# Editing a minibinder against RlmG

A tryptophan sits on a target helix at the heart of this site, with a histidine and a glutamine close by and a glycine-containing loop alongside. The target is the Vibrio 23S rRNA methyltransferase RlmG, possibly just one domain of it, and the binder is an 85-residue miniprotein. All structures and outcomes here are computed, not measured.

Target sequence: MGARFILEHISALDANGKDVVDLGCGNGVLSLKLKKTFPQARITAVDESYMATASAKNNFEINQLPDSDCQFITNNCLDGFGVESQDLVVCNPPFHQQQAVTDHIAWQMFCDAKHVLRSQGELMVIGNRHLGYDKKLARLFGKHNVKRVASNAKFVILQATK

Starting binder: DDDLSEEDEREVKRLLRKYLREEGYEINYIEKPVVISGMIFAAITVKNYIFKVFVEIKPGMTIEDQSRALAKELIEKVREHERRQ

Backbone model:
């Protein structure tokens, strides 16, 4: 996907003292970088795969990162999460060869992010530049609240503000 | 990715509120329902928690049919969430 690309831009997030969700966390690479860069971030790493969230928790332990203020949750996106409970959501939506599946997953992730974010909270998305994520984010957050943070030949980083 | 008409959007929202209220649940907020790749999507908040669902639109389904199918799955998710509380 594009995890390496977003890692180059992580310092712009200023996550210390904030409630942060790593949505679709996989093995926890984004969460690890966030916690190393911002030791006072309270990170919730979420993935639908128990193996992924278990791996993320183990990777914190292996890297000797404190996790007393972190959570690792296996869940269908953010179903049942509290509204306006988070300051920042970082999302690297999974790719699926069937585009309809990719579109449904991304839409769910972005919709859930919008609702769990507090006012002025931010969603940062990394994805393939051809997947139309900018249009999905504009439909959910409003066109004037979405900006392109960075792009390269394959990927784009988008930021939506609630 | 065709959006519902404004009339259909209002009807989906109205029916979702009705069906959830019949089961004792008050919807705090309903996101604008959308159709993506033959699936209708609804997202709601109940007691300040978010729940969402995609439902396949089968031939002949009316807006009422779609709304009832959405509500059935959403009610199940809300009930499951309550059991975990």
């Amino acid at each position: 996907m594009g995890a390496r690309f977003i890692l180059e831009h992580i310092s712009a997030l200023d996550a210390n003292g904030k409630d942060v969700v790593d949505l679709g966390c996989g093995n926890g690479v984004l969460s690890l970088k966030l916690k190393k860069t911002f030791p006072q971030a309270r990170i919730t790493a979420v993935d639908e795969s128990y193996m992924a969230t278990a791996s993320a928790k183990n990777n914190f332990e292996i890297n000797q990162l404190p996790d007393s203020d972190c959570q690792f949750i296996t869940n269908n996106c953010l179903d049942g999460f509290g509204v306006e409970s988070q300051d920042l959501v970082v999302c690297n939506p999974p790719f699926h060869q069937q585009q309809a599946v990719t579109d449904h997953i991304a839409w769910q992730m972005f919709c859930d992010a919008k609702h769990v974010l507090r006012s002025q909270g931010e969603l940062m998305v990394i994805g393939n530049r051809h997947l139309g994520y900018d249009k999905k984010l504009a439909r959910l957050f409003g066109k004037h609240n979405v900006k392109r943070v960075a792009s390269n030949a394959k990927f784009v980083i988008l930021q939506a503000t609630k | 990715d065709d959006d519902l008409s404004e009339e259909d959007e209002r009807e989906v929202k109205r029916l979702l509120r009705k069906y959830l209220r019949e089961e004792g649940y008050e919807i705090n907020y309903i996101e604008k329902p959308v159709v993506i790749s033959g699936m209708i999507f609804a997202a709601i908040t109940v007691k300040n928690y978010i729940f969402k669902v995609f439902v396949e639109i089968k031939p002949g389904m009316t807006i009422e049919d779609q709304s009832r199918a959405l509500a059935k799955e959403l009610i199940e998710k809300v009930r499951e969430h309550e059991r975990r509380q």

Each step edits the current lead, initially the starting binder, and is compared with it. Edited residues belong to the binder, and the partners they touch belong to the target.

Step 1. Q: Loop residue Ile30 has no regular partner, while Ser37, in another loop, touches Ala100. What comes of changing isoleucine 30 to serine and serine 37 to histidine?

A: The modelled interaction gets much stronger, and both edits enter the current lead. His37 keeps Ala100 and hydrogen-bonds to Asp103, while Ser30 finds no lasting partner. The histidine's longer polar reach is a plausible reason, though the edits are not separated.

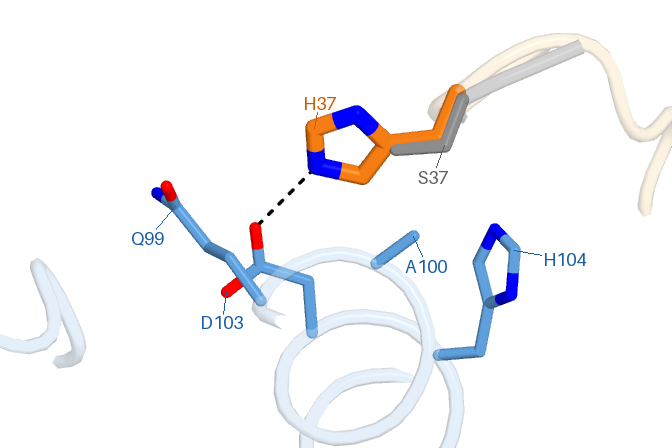
Serine 37 to histidine near the target's Ala100 and Asp103, with the old side chain gray, the new one orange and target residues blue. Dashes in these pictures mark polar contacts in a single prediction; the discussion ignores those that don't recur across predictions.

Step 2. Q: Phe54, on strand 3, lies against His104, Trp107 and Gln108, and His81, on helix 2, hydrogen-bonds to Gly80's backbone. What about phenylalanine 54 to glutamine with histidine 81 to tyrosine?

A: This is a far poorer predicted binder. Tyr81 preserves the hydrogen bond, but Gln54 only grazes Gln108, so lost aromatic packing is the likelier cause.

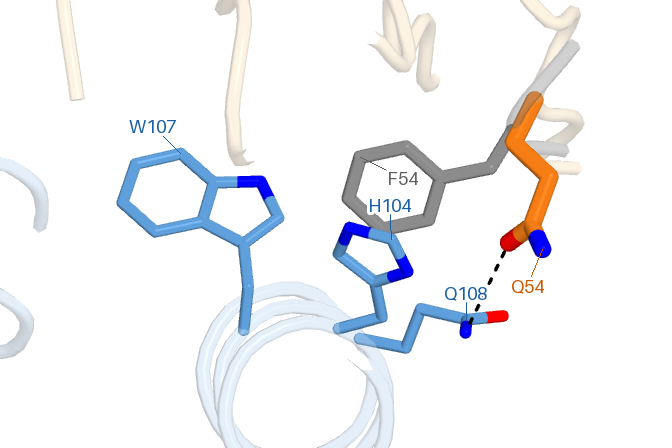
Phenylalanine 54 to glutamine, with the target's His104, Trp107 and Gln108.

Step 3. Q: On strand 2, Phe41 meets Trp107, Gln108 and Cys111, and Thr45 meets Val83. How do phenylalanine 41 to glutamate and threonine 45 to asparagine fare?

A: Predicted binding weakens sharply, and no reliable arrangement emerges. Both edits raise polarity at packing contacts, and either could be responsible.

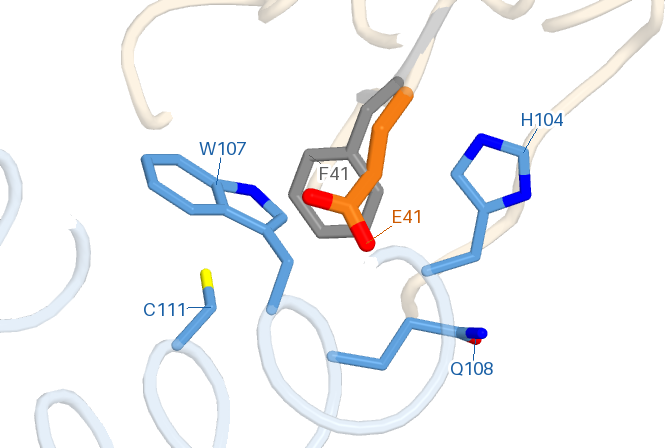
Phenylalanine 41 to glutamate, overlaid on the earlier pose near the target's Trp107 and Cys111.

Step 4. Q: On strand 3, Tyr49 covers Gly80, Phe81 and Gly82, while Lys52 forms salt bridges with Asp79 and Asp112. What follows from tyrosine 49 to leucine plus lysine 52 to arginine?

A: The modelled interaction is essentially unchanged, and the current lead stays. Leu49 touches only Gly80. Arg52 retains both salt bridges, suggesting that another long, positive side chain can serve here.

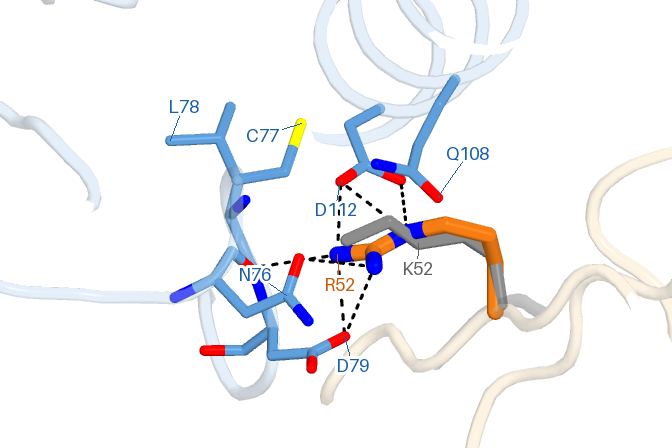
Lysine 52 to arginine, with the target's Asn76, Asp79 and Asp112.

Step 5. Q: Loop residue Glu31 pairs with Lys114 and hydrogen-bonds to His115, and Phe51, on strand 3, touches Gly80. What happens with glutamate 31 to arginine and phenylalanine 51 to tryptophan?

A: The modelled interaction gets much weaker. Trp51 still touches Gly80, while Arg31 trades Lys114 for Asp112. The binder's Val34 also leaves the target's Trp107. Either the charge reversal or the bulkier ring may disturb the fit.

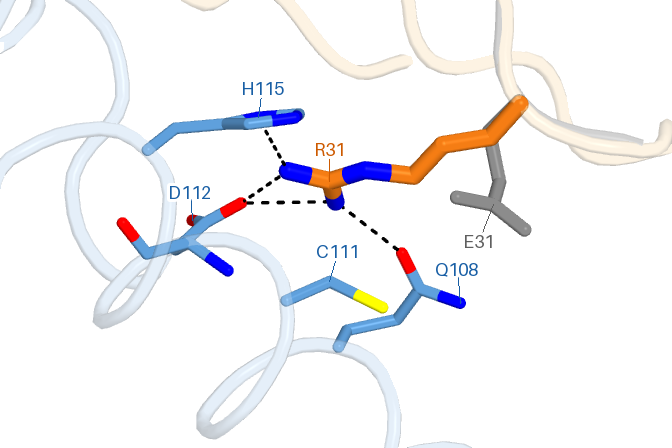
Glutamate 31 to arginine near the target's Asp112 and His115, with the old binder overlaid on the new pose.

Step 6. Q: Ile50, on strand 3, touches Leu78, Asp112 and His115 and makes backbone hydrogen bonds with Gly80 and Phe81. Nearby Lys52 bridges the two aspartates. What about isoleucine 50 to arginine and lysine 52 to proline?

A: The result is a much poorer predicted binder, in a shifted pose. Arg50 pairs with Asp112 but loses the backbone bonds, and Pro52 scarcely reaches the aspartates. Proline lacks both a charge and a backbone NH, which probably unsettles this strand.

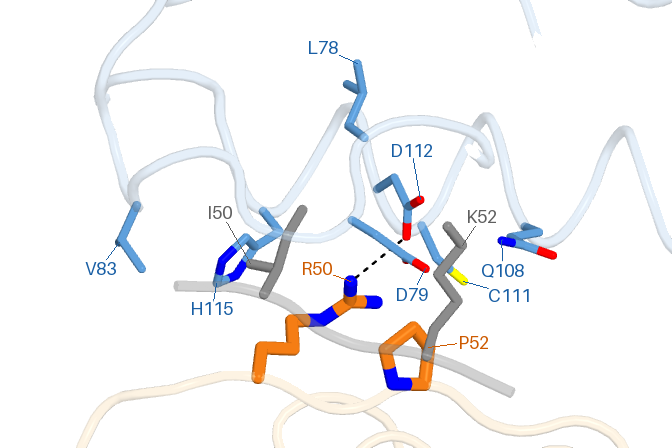
Isoleucine 50 to arginine and lysine 52 to proline, with the target's Leu78, Asp79 and Asp112.

Step 7. Q: Lys52 engages Asp79 and Asp112, and Phe54 rests against Trp107. How do lysine 52 to glutamate and phenylalanine 54 to methionine compare?

A: Predicted binding falls steeply, with no trustworthy pose. A negative charge between aspartates should be repelled, although losing the ring may contribute too.

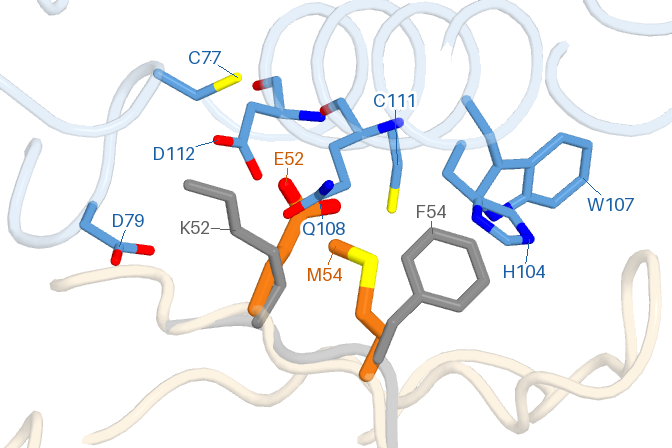
Lysine 52 to glutamate and phenylalanine 54 to methionine, overlaid on the earlier pose near the target's Asp79, Trp107 and Asp112.

Step 8. Q: Phe41 sits against Trp107, Gln108 and Cys111. What does phenylalanine 41 to tyrosine do?

A: The modelled interaction gets weaker. Tyr41 keeps the same partners, so the contacts offer no clear explanation. The added hydroxyl may be awkward to accommodate.

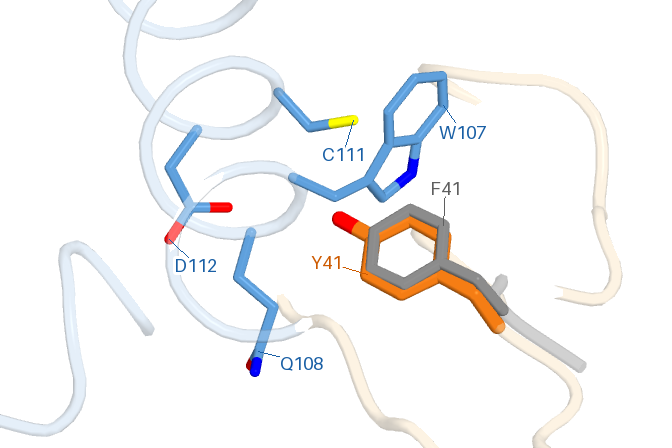
Phenylalanine 41 to tyrosine, with the target's Trp107, Gln108 and Cys111.

Step 9. Q: Asp3, in the opening loop, pairs with Arg139, and Phe41 adjoins Trp107. What comes of aspartate 3 to glycine with phenylalanine 41 to asparagine?

A: A far poorer predicted binder results, and its placement is uncertain. Together with steps 3 and 8, this suggests that position 41 prefers a nonpolar ring, though removing Asp3's charge could also matter.

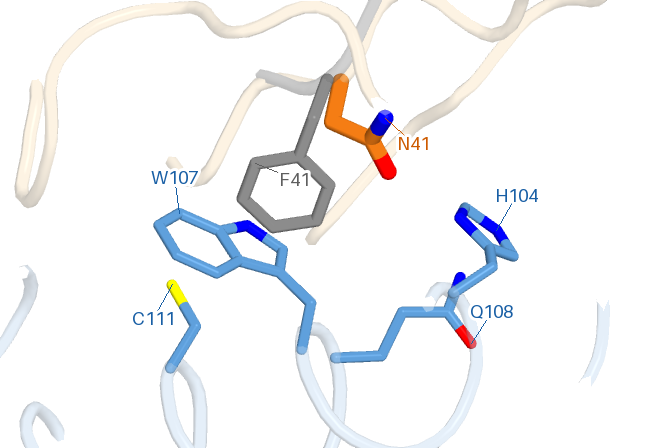
Phenylalanine 41 to asparagine, with the target's Trp107, Gln108 and Cys111.

Step 10. Q: Met39, on strand 2, touches His104. What about methionine 39 to glutamate?

A: Predicted binding holds about level, and the edit is not carried forward. Glu39 still touches His104, so this contact apparently tolerates a charged side chain of similar length.

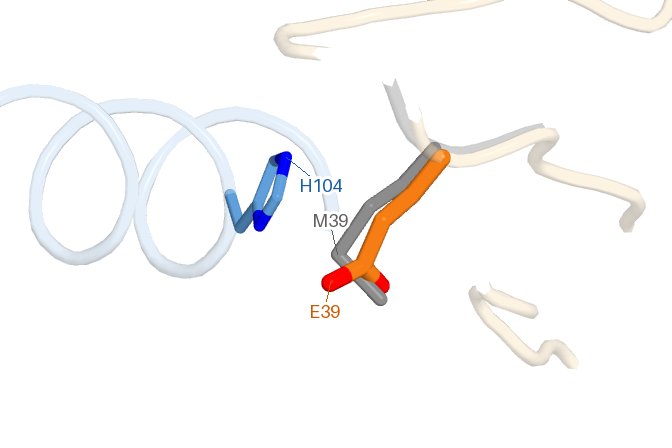
Methionine 39 to glutamate beside the target's His104.

Step 11. Q: Phe54 contacts His104, Trp107 and Gln108, while Lys77, on helix 2, pairs with Asp79. What follows from phenylalanine 54 to glutamine and lysine 77 to serine?

A: The modelled interaction becomes far weaker. Neither new residue keeps a regular contact. Gln54 is shared with step 2, which points toward the missing ring without isolating it.

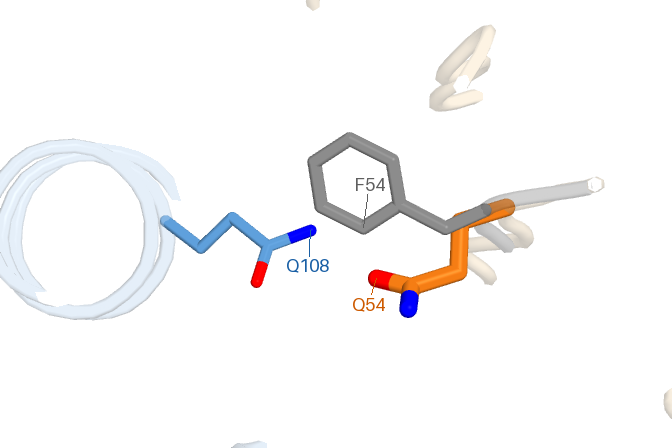
Phenylalanine 54 to glutamine near the target's Gln108, with the old binder overlaid on the new pose.

Step 12. Q: Tyr49 lies along Gly80 to Gly82, and Ile50 pairs its backbone with that same target loop. How do tyrosine 49 to lysine and isoleucine 50 to arginine fare?

A: This is a poorer predicted binder. The pose moves and Lys49 has no consistent partner. Arg50 again gains a salt bridge with Asp112 while losing the backbone pairing, probably an unfavorable trade.

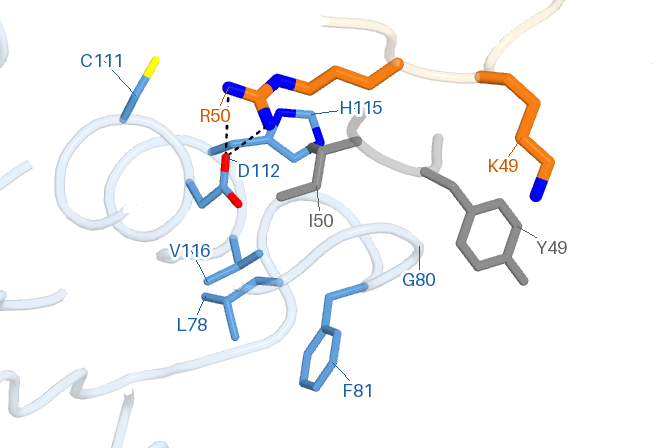
Isoleucine 50 to arginine and tyrosine 49 to lysine, with the target's Gly80, Phe81 and Asp112.

Step 13. Q: Besides its salt bridges to Asp79 and Asp112, Lys52 hydrogen-bonds to Asn76's backbone. What happens with lysine 52 to asparagine?

A: Predicted binding gets much weaker, and no dependable pose remains. This lone edit shows how much rests on position 52. Asparagine is presumably too short, and it has no charge to offer the aspartates.

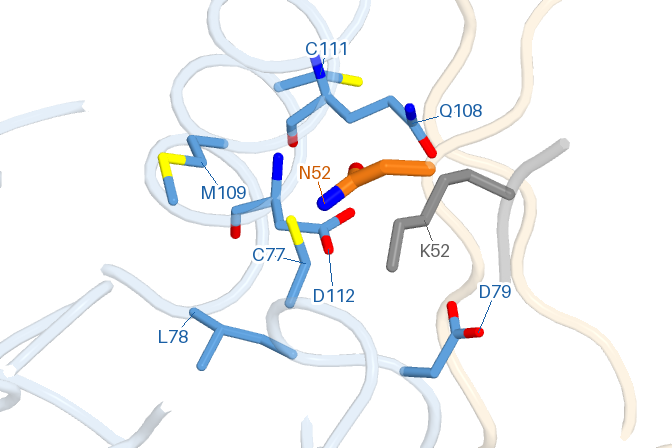
Lysine 52 to asparagine, overlaid on the earlier pose near the target's Asp79 and Asp112.

Step 14. Q: Tyr49 spans Gly80, Phe81 and Gly82. What does tyrosine 49 to lysine do by itself?

A: It gives a better predicted binder, which becomes the current lead. Lys49 touches only Gly80, which does not explain the gain. Elsewhere, the binder's Ser30 engages the target's His115, and the binder's Asp2 replaces Asp3 as partner to Arg139. The result implicates Arg50 in step 12's decline.

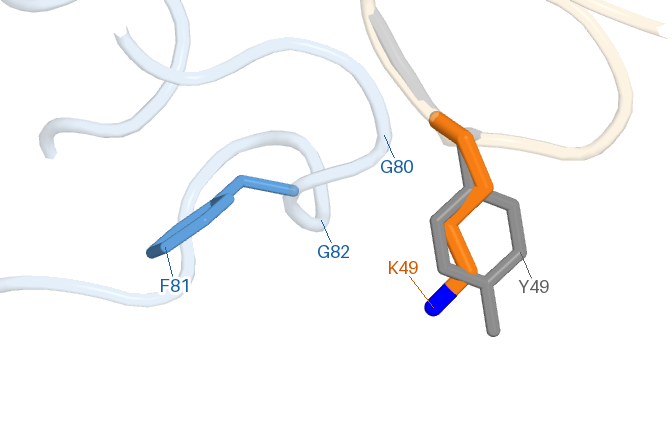
Tyrosine 49 to lysine, with the target's Gly80, Phe81 and Gly82.

Step 15. Q: His37 touches Ala100 and hydrogen-bonds to Asp103. What about histidine 37 to leucine?

A: The modelled interaction weakens greatly. Leu37 touches both partners but cannot make the hydrogen bond. That bond probably matters, supporting a role for His37 in step 1.

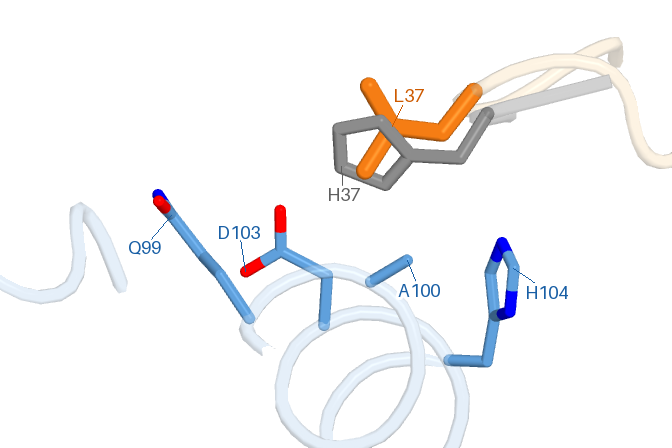
Histidine 37 to leucine, with the target's Ala100 and Asp103.

Step 16. Q: Ile50 now nestles against Leu78, Asp112 and Val116. How does isoleucine 50 to leucine compare?

A: The variant is a poorer predicted binder. Leu50 preserves the backbone pairing but exchanges Leu78 and Val116 for His115. Isoleucine's branching near the backbone likely suits both the strand and this nonpolar patch.

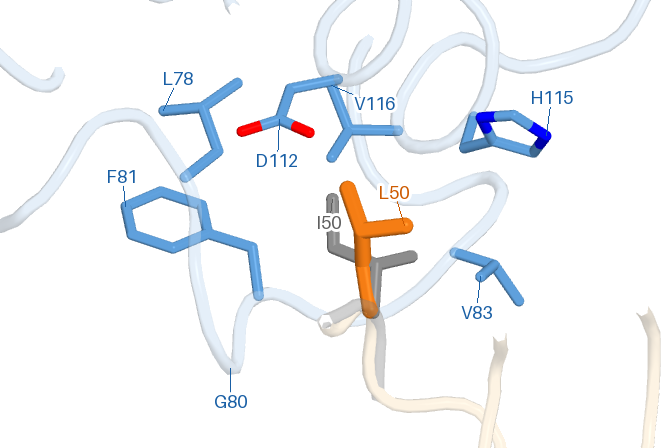
Isoleucine 50 to leucine, with the target's Leu78, His115 and Val116.

Step 17. Q: Glu31 pairs with Lys114, and Lys52 with Asp79 and Asp112. What comes of glutamate 31 to glycine and lysine 52 to leucine?

A: Predicted binding drops a long way, and the complex cannot be placed reliably. Both edits remove salt-bridging charges, and step 13 suggests that losing Lys52 could be enough.

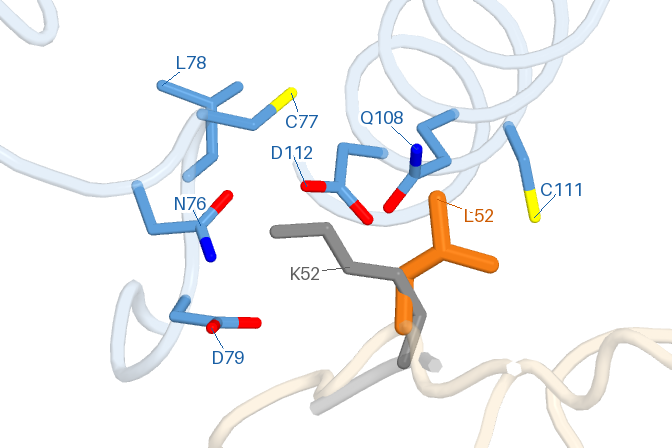
Lysine 52 to leucine, overlaid on the earlier pose near the target's Asp79 and Asp112.

The best design overall comes from step 14 and carries isoleucine 30 to serine, serine 37 to histidine and tyrosine 49 to lysine. It is a far better predicted binder than the start, with a confidently modelled interface.

Final binder: DDDLSEEDEREVKRLLRKYLREEGYEINYSEKPVVIHGMIFAAITVKNKIFKVFVEIKPGMTIEDQSRALAKELIEKVREHERRQ

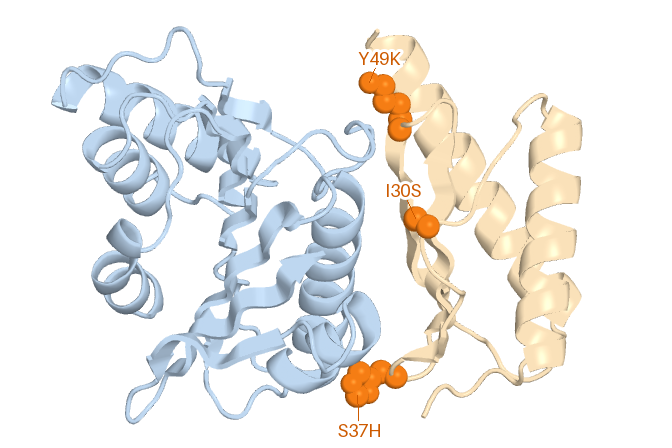
The final complex, with the target pale blue, the binder pale orange and side chains that differ from the start as orange spheres.

For this target, the predictions favor a long, positive side chain at binder position 52, between the target's Asp79 and Asp112. They favor phenylalanines at binder positions 41 and 54 against Trp107, though 54 is never edited alone. Binder position 50 does best with isoleucine, its backbone paired to the target's Gly80 and Phe81, and position 37 with a hydrogen-bond donor such as histidine facing Asp103.

On weaker evidence, the predictions also favor keeping the binder's Glu31 near the target's Lys114. Binder positions 39 and 49 have more freedom, with lysine the best tried at 49. The choices to avoid are neutral or acidic residues at 52, polar replacements for either phenylalanine, arginine or leucine at 50, and leucine at 37.